# A minibinder against a PqqD family protein

The binder covers a stretch of beta sheet, its connecting loops and the flanks of two helices on a PqqD family protein from Victivallales. One strand of the 90-residue binder pairs with the sheet's edge, while its first two helices lie against the target. All structures and changes in binding described here are predictions, not measurements.

Target sequence: MTRAGFSAIYRDEKEIGAILFNAETGESYGLNPVAKAIWEGASAGVGREGIFEMLRQRFAGVPESARNDIDELINMLLNKGFLQNVPENNGGI

Starting binder: SVEEALKKLQRIAQFRGFKIIDIFPEEDDPEYEKEFEKLQIRFFKDLLKEMEEELQKDPKLSKKEKKKVKKFVKEAIKELEELEKELEES

The two are predicted to dock like this:
Amino acid sequence: MTRAGFSAIYRDEKEIGAILFNAETGESYGLNPVAKAIWEGASAGVGREGIFEMLRQRFAGVPESARNDIDELINMLLNKGFLQNVPENNGGI
Amino acid sequence: SVEEALKKLQRIAQFRGFKIIDIFPEEDDPEYEKEFEKLQIRFFKDLLKEMEEELQKDPKLSKKEKKKVKKFVKEAIKELEELEKELEES
């Protein structure tokens, strides 16, 4: 499961989307409304399937292939330090 | 340290183009992109002001160091305001 990275700064820009900034690297991204929703779910620890279902509830026409977009975005945000992995509460891990 | 704080402020002020992550984008909308860039500039101005306010309250910084931060932030905001005006004219 994931949460916001320690250096990640987030600004909600309502219907326009959101802004992410990494204070350690200086990288900045704007997020359109769908990308913003993915980040909100991931930063709150919602799993990829839960994020997919949330997108289908909030947005029209979300295809099955959106699972790939969710996965790619989460992996990119992890790689750039906007998200971090946290251990699940599961013995032996 | 003030040097680490100034480096963070410099990264904020060194805004160099940005990318919008568009998942399922609608048609190309140059007004949306321009509006987003303006919001990002405002975000950086606000962030500079917030970080300066916190540094001015820091008892570990000397008066000389606080004055240096104040001057840096003032100049960085001025540069961001110039970029904002250029976007309005484009």

Each trial changes binder residues in the current lead, the best design so far.

## The sheet and the neighbouring helices

How would F18M + F24Y + F36Y change the interaction? Binder F18 grazes target S28, F24 meets target V34, P63 and A66, and F36 rests on target I16, A18, G30 and L31.

It is predicted to weaken it, so the starting design stays. M18 reaches target Y29 and G30, Y24 hydrogen-bonds to target D69, and Y36 to the target backbone. These bonds may not repay the cost of taking the hydroxyls out of water.

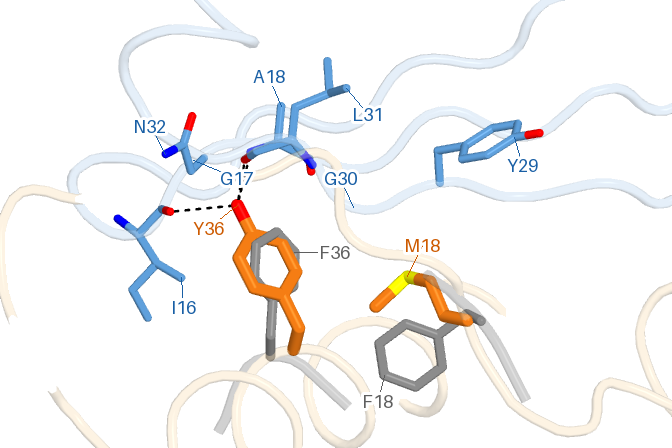
F36Y and F18M near target I16, A18 and Y29 to N32, with old side chains gray, new ones orange and target residues blue. The close-ups each come from a single predicted structure, whose polar contacts are dashed; only those that persist from model to model count as bonds in the text.

Would K8L + I23L + E35I be expected to raise or lower binding? Binder K8 forms a salt bridge with target E24, I23 touches target V34, A35 and L73, and E35 skims target I16.

Raise it, most likely, and all three changes carry forward. L8 trades the salt bridge for target F21 and A23, L23 meets target D69 instead of L73, and I35 settles against target I16. Added nonpolar burial plausibly helps, though no single change can take the credit.

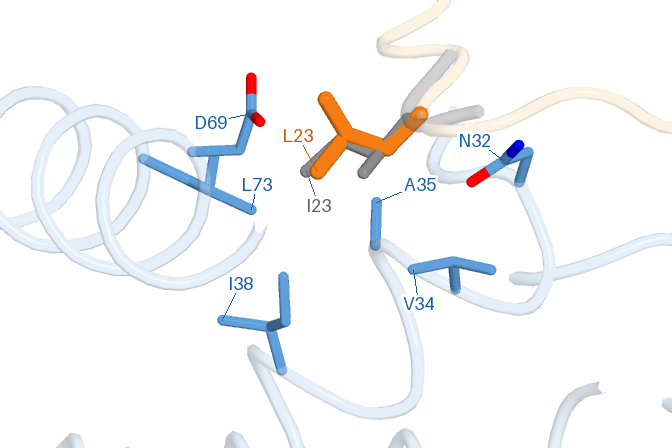
I23L beside target V34, A35, D69 and L73.

Should F36R + F43I be considered a downgrade? Binder F36 covers target I16 to I19, G30 and L31, while F43 sits on target I9, R11, I19 and F21.

Yes, a large predicted downgrade, and it is dropped. The binder cannot be placed reliably, so no contacts explain the result. Burying a charge while removing an aromatic ring may be too costly.

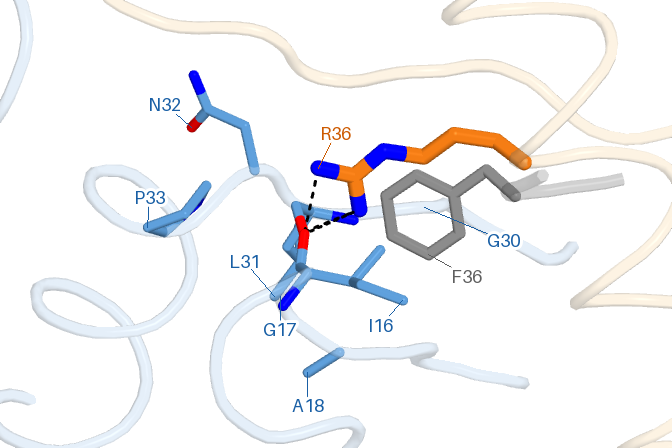
F36R among target I16, A18, G30 and L31.

True or false: would L23A + L47Y boost affinity? Binder L23 contacts target V34, A35 and D69, and its backbone bonds to target N32. Binder L47 touches target I9 and F21.

False; predicted affinity falls sharply, and the current lead stands. A23 retains only target A35, whereas Y47 keeps both partners, which suggests that alanine leaves too much space unfilled.

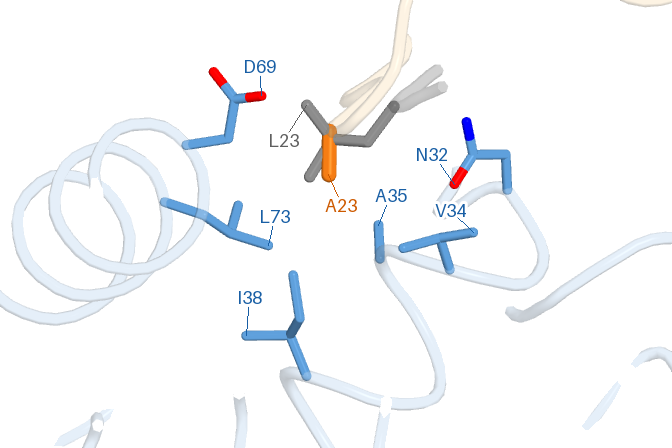
L23A near target N32, V34, A35 and D69.

Is G17K + Q40R likely to harm binding? Binder G17 has no lasting target contact, while Q40 leans on target I19 and hydrogen-bonds to target S28.

No, it is predicted to help, and both changes are kept. R40 preserves that bond, and K17 finds no regular partner. The contacts do not explain the gain, though extra positive charge might suit the target's acidic residues.

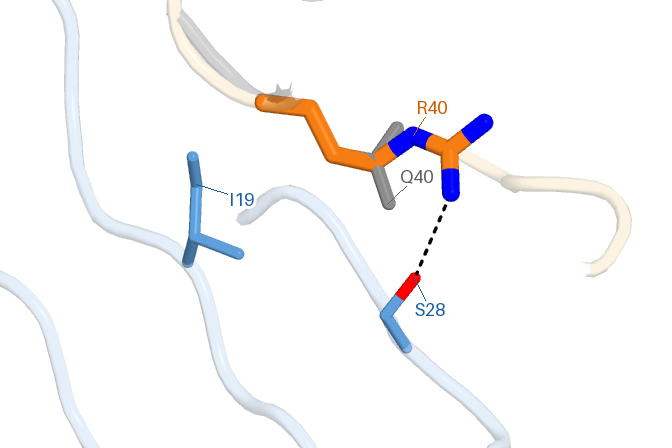
Q40R beside target I19 and S28.

## The paired strand and flanking loops

Does L8Y + I21M + D22S do anything to binding? Binder L8 touches target F21 and A23, I21 nestles among target Y29, L31, A35 and L73, and D22 hydrogen-bonds to target N32.

Yes, it greatly weakens modelled binding and is discarded. Y8 loses target F21, and S22 loses the hydrogen bond. M21 keeps the strand pairing but exchanges target A35 and L73 for M76 and L77. Any of these shifts could contribute.

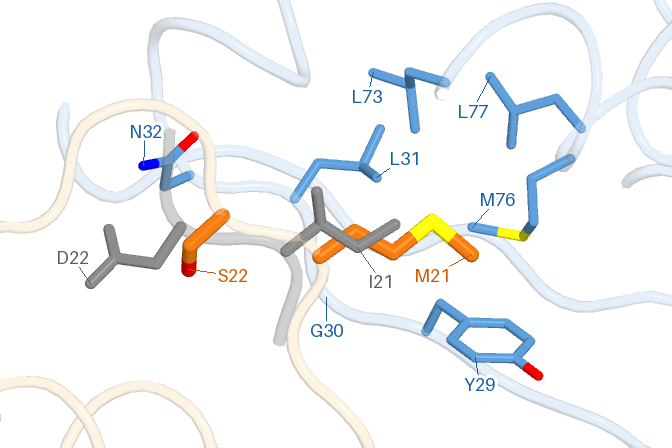
I21M and D22S near target Y29, L31, N32, M76 and L77.

How would D22N + F36M alter the interaction? Binder D22 bonds to target N32, and F36 spans target I16, A18, I19, G30 and L31.

It is expected to strengthen it, and this becomes the current lead. N22 keeps the bond, M36 touches target I16 and G30, and binder F18 and I21 gain target I19 and M76, respectively. A neutral amide and a flexible nonpolar chain may let the interface settle more closely.

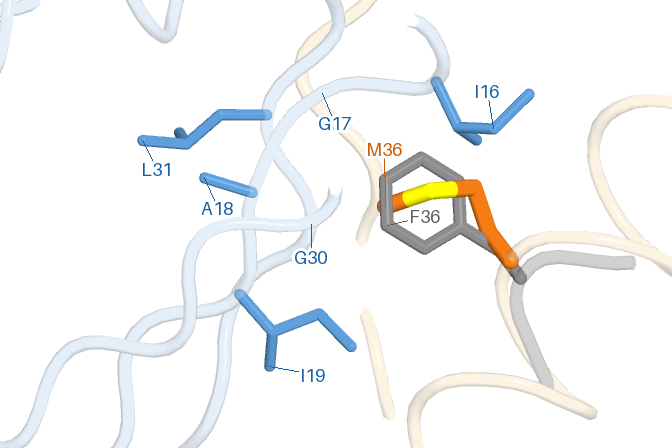
F36M near target I16, I19, G30 and L31.

Would R16E + A76Y be expected to raise or lower binding? Binder R16 hydrogen-bonds to the backbone of target T25 and lies against G26; binder A76 has no regular partner.

Lower it, most likely, so neither is kept. E16 only brushes target G26 and E27, and Y76 stays unengaged. Glutamate cannot donate arginine's hydrogen bond, and this acidic region may repel it.

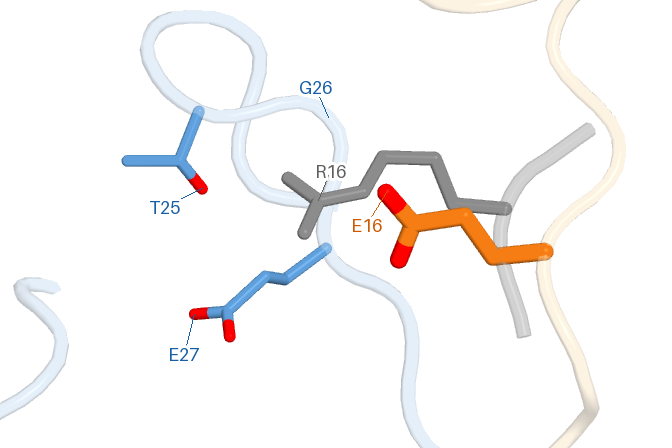
R16E beside target T25, G26 and E27.

## The sheet face and the periphery

Is L8V + F43P a downgrade from the current lead? Binder L8 meets target F21 and A23, and F43 covers target I9, R11, I19 and F21.

Yes, a severe one by prediction, and it is set aside. V8 hardly reaches target A23, and P43 holds only target R11. Both give up nonpolar contact, and proline probably also strains the second helix.

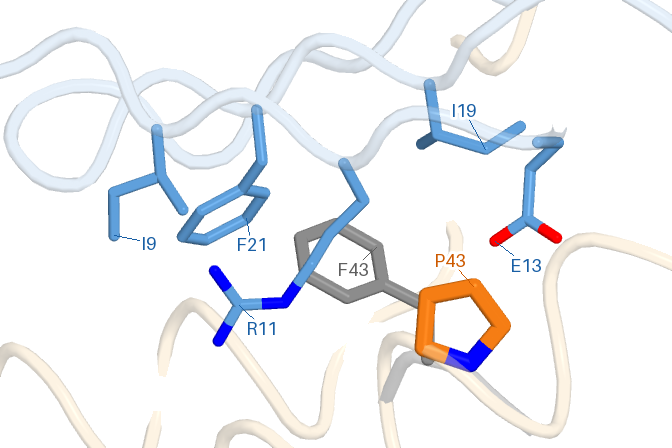
F43P facing target I9, R11, I19 and F21.

True or false: would I20V + D29Q + E52D increase affinity? Binder I20 lies against target G30; the other two make no consistent contact.

False; computed affinity stays about level, and the current lead remains. V20 only grazes target G30, suggesting that isoleucine's extra carbon adds little.

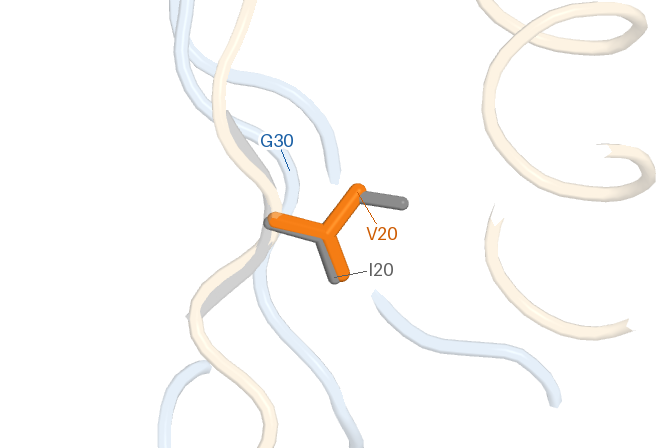
I20V beside target G30.

Is F24E + F43L likely to hurt binding? Binder F24 rests on target P63, A66 and D69, and F43 on target I9, R11, I19 and F21.

Yes, it is predicted to hurt and is not retained. E24 touches only target V34, while L43 loses target I9 and F21. Neither replacement seems to cover what the ring did, though their effects cannot be separated.

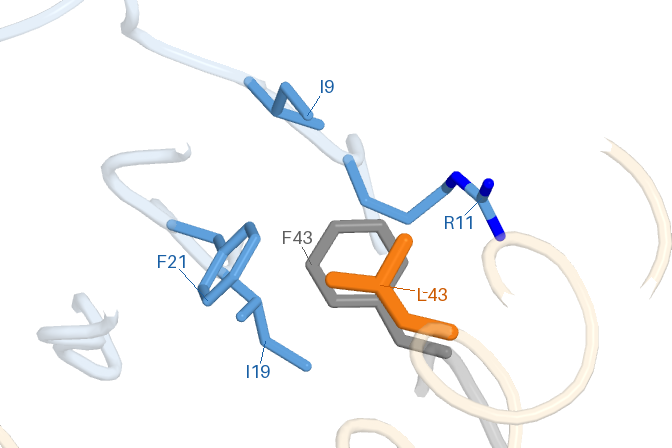
F43L near target I9, R11, I19 and F21.

Does K38I + E89A affect binding at all? Neither binder residue steadily touches the target.

Not really; it is modelled as neutral, leaving the current lead in place. The replacements also lack regular contacts, which probably explains why.

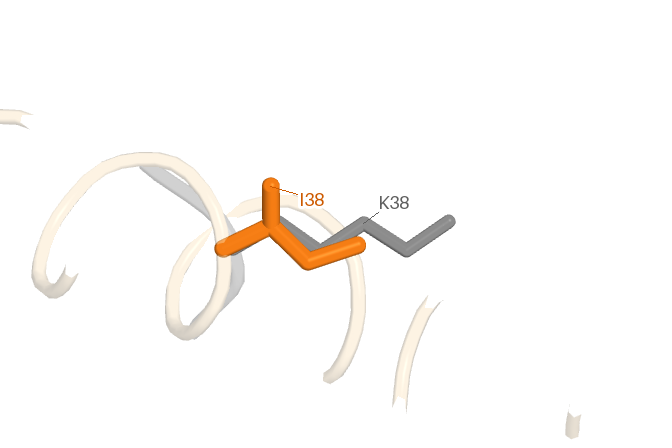
K38I, with no target residue near enough to draw.

## The interface rim and the sheet beside it

How would E3K + R16E + E27I change the interaction? Of these binder residues, only R16 engages the target, at T25 and G26.

It is predicted to weaken it and is dropped. E16 again loses the backbone bond, while K3 and I27 gain no stable partners. Two setbacks sharing R16E implicate that change without isolating it.

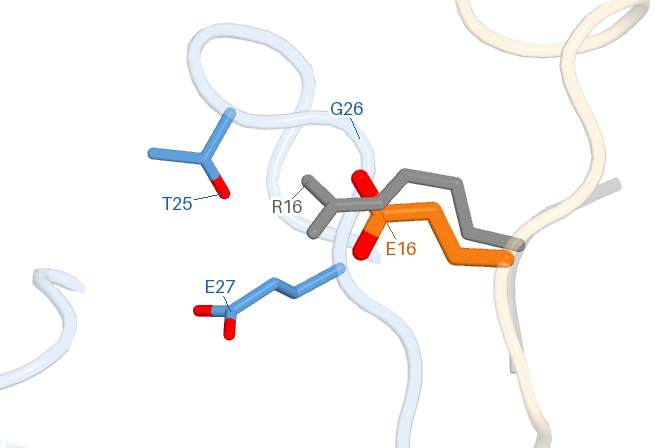
R16E near target T25, G26 and E27.

Would K19M + F24I be expected to raise or lower binding? Binder K19 touches target Y29 and pairs with the backbone of G30. Binder F24 contacts target P63, A66 and D69.

Probably lower it, so the current lead holds. M19 preserves its contacts, but I24 loses target D69, and binder N22 lets go of target N32. Branched isoleucine may seat this loop less well than phenylalanine.

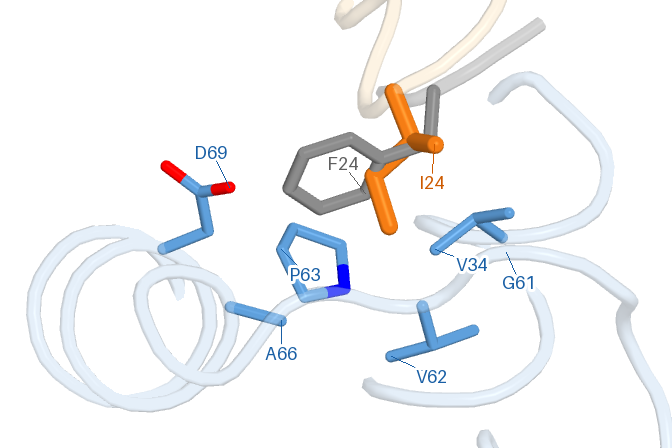
F24I near target P63, A66 and D69.

Should V2L + F24G + L55F count as a downgrade? Binder F24 lies on target P63, A66 and D69; the other two have no persistent contacts.

Yes, a predicted downgrade, and it is not adopted. None of the new residues holds the target, and binder N22 loses its bond to target N32. Removing the ring and loosening the loop is the likeliest cause.

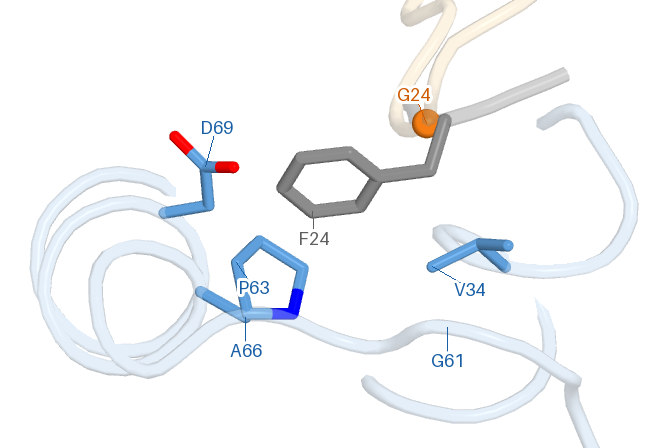
F24G near target V34, P63, A66 and D69.

True or false: would I20V + M51A + V69I boost affinity? Among these binder residues, only I20 meets the target, at G30.

False; predicted affinity is about the same, and the current lead stays. V20 still reaches target G30, and the other two remain uninvolved. A new salt bridge from binder K7 to target E24 may offset hydrogen bonds lost elsewhere.

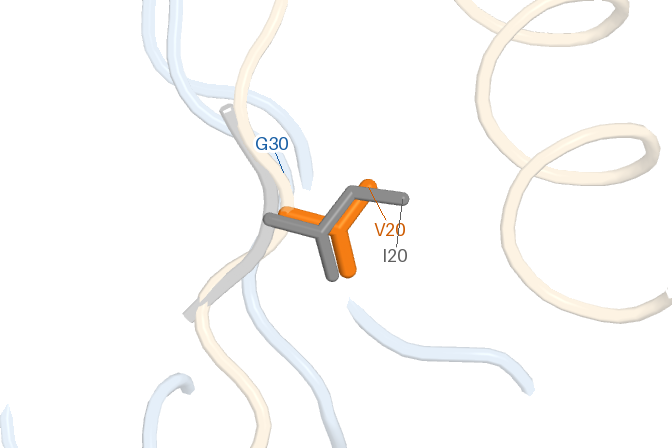
I20V next to target G30.

Is P25S + F43D likely to be harmful? Binder P25 skims target N32, and F43 spans target I9, R11, I19 and F21.

Yes, computed binding weakens, and neither change is kept. S25 remains a glancing contact. D43 keeps target R11 but loses the nonpolar partners and approaches target E13, where like charges probably repel.

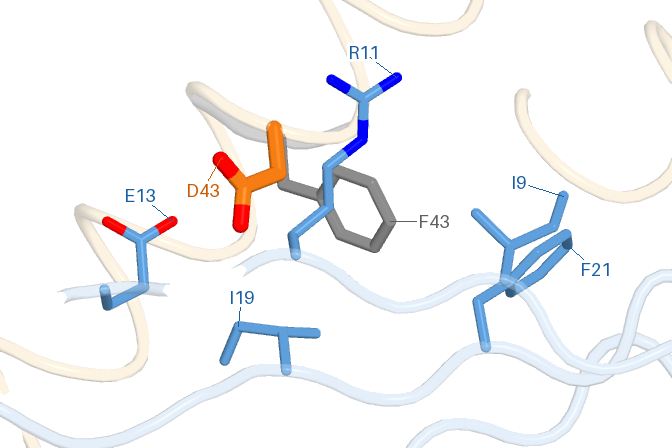
F43D among target I9, R11, E13, I19 and F21.

## The whole interface

The best design carries K8L + G17K + D22N + I23L + E35I + F36M + Q40R and is predicted to bind far better than the start, with a confidently modelled interface.

Final binder: SVEEALKLLQRIAQFRKFKIINLFPEEDDPEYEKIMEKLRIRFFKDLLKEMEEELQKDPKLSKKEKKKVKKFVKEAIKELEELEKELEES

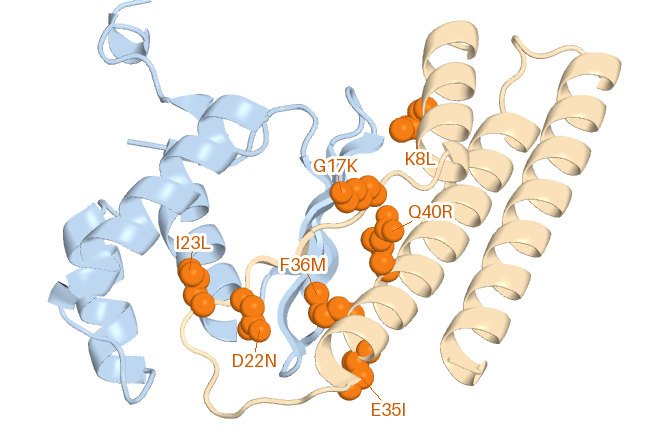
The final complex, with the target pale blue, the binder pale orange and changed side chains as orange spheres.

The predictions favor a binder strand that pairs with target G30 and N32, surrounded by well-fitted nonpolar side chains. Binder I21, L23 and F24 cover the target's helices, while L8, F43 and L47 gather around target F21, and I35 and M36 meet target I16. Polar support comes from binder R16, N22 and R40, which hydrogen-bond to target T25, N32 and S28, respectively.

They also favor keeping phenylalanine at binder positions 24 and 43, where every replacement tried belongs to a poorer design. They argue against glutamate at 16, alanine at 23, tyrosine or valine at 8, and tyrosine or arginine at 36, while position 20 tolerates valine. Because the changes come in groups, each preference is an inference, but together they suggest preserving nonpolar coverage before adding polar groups within it.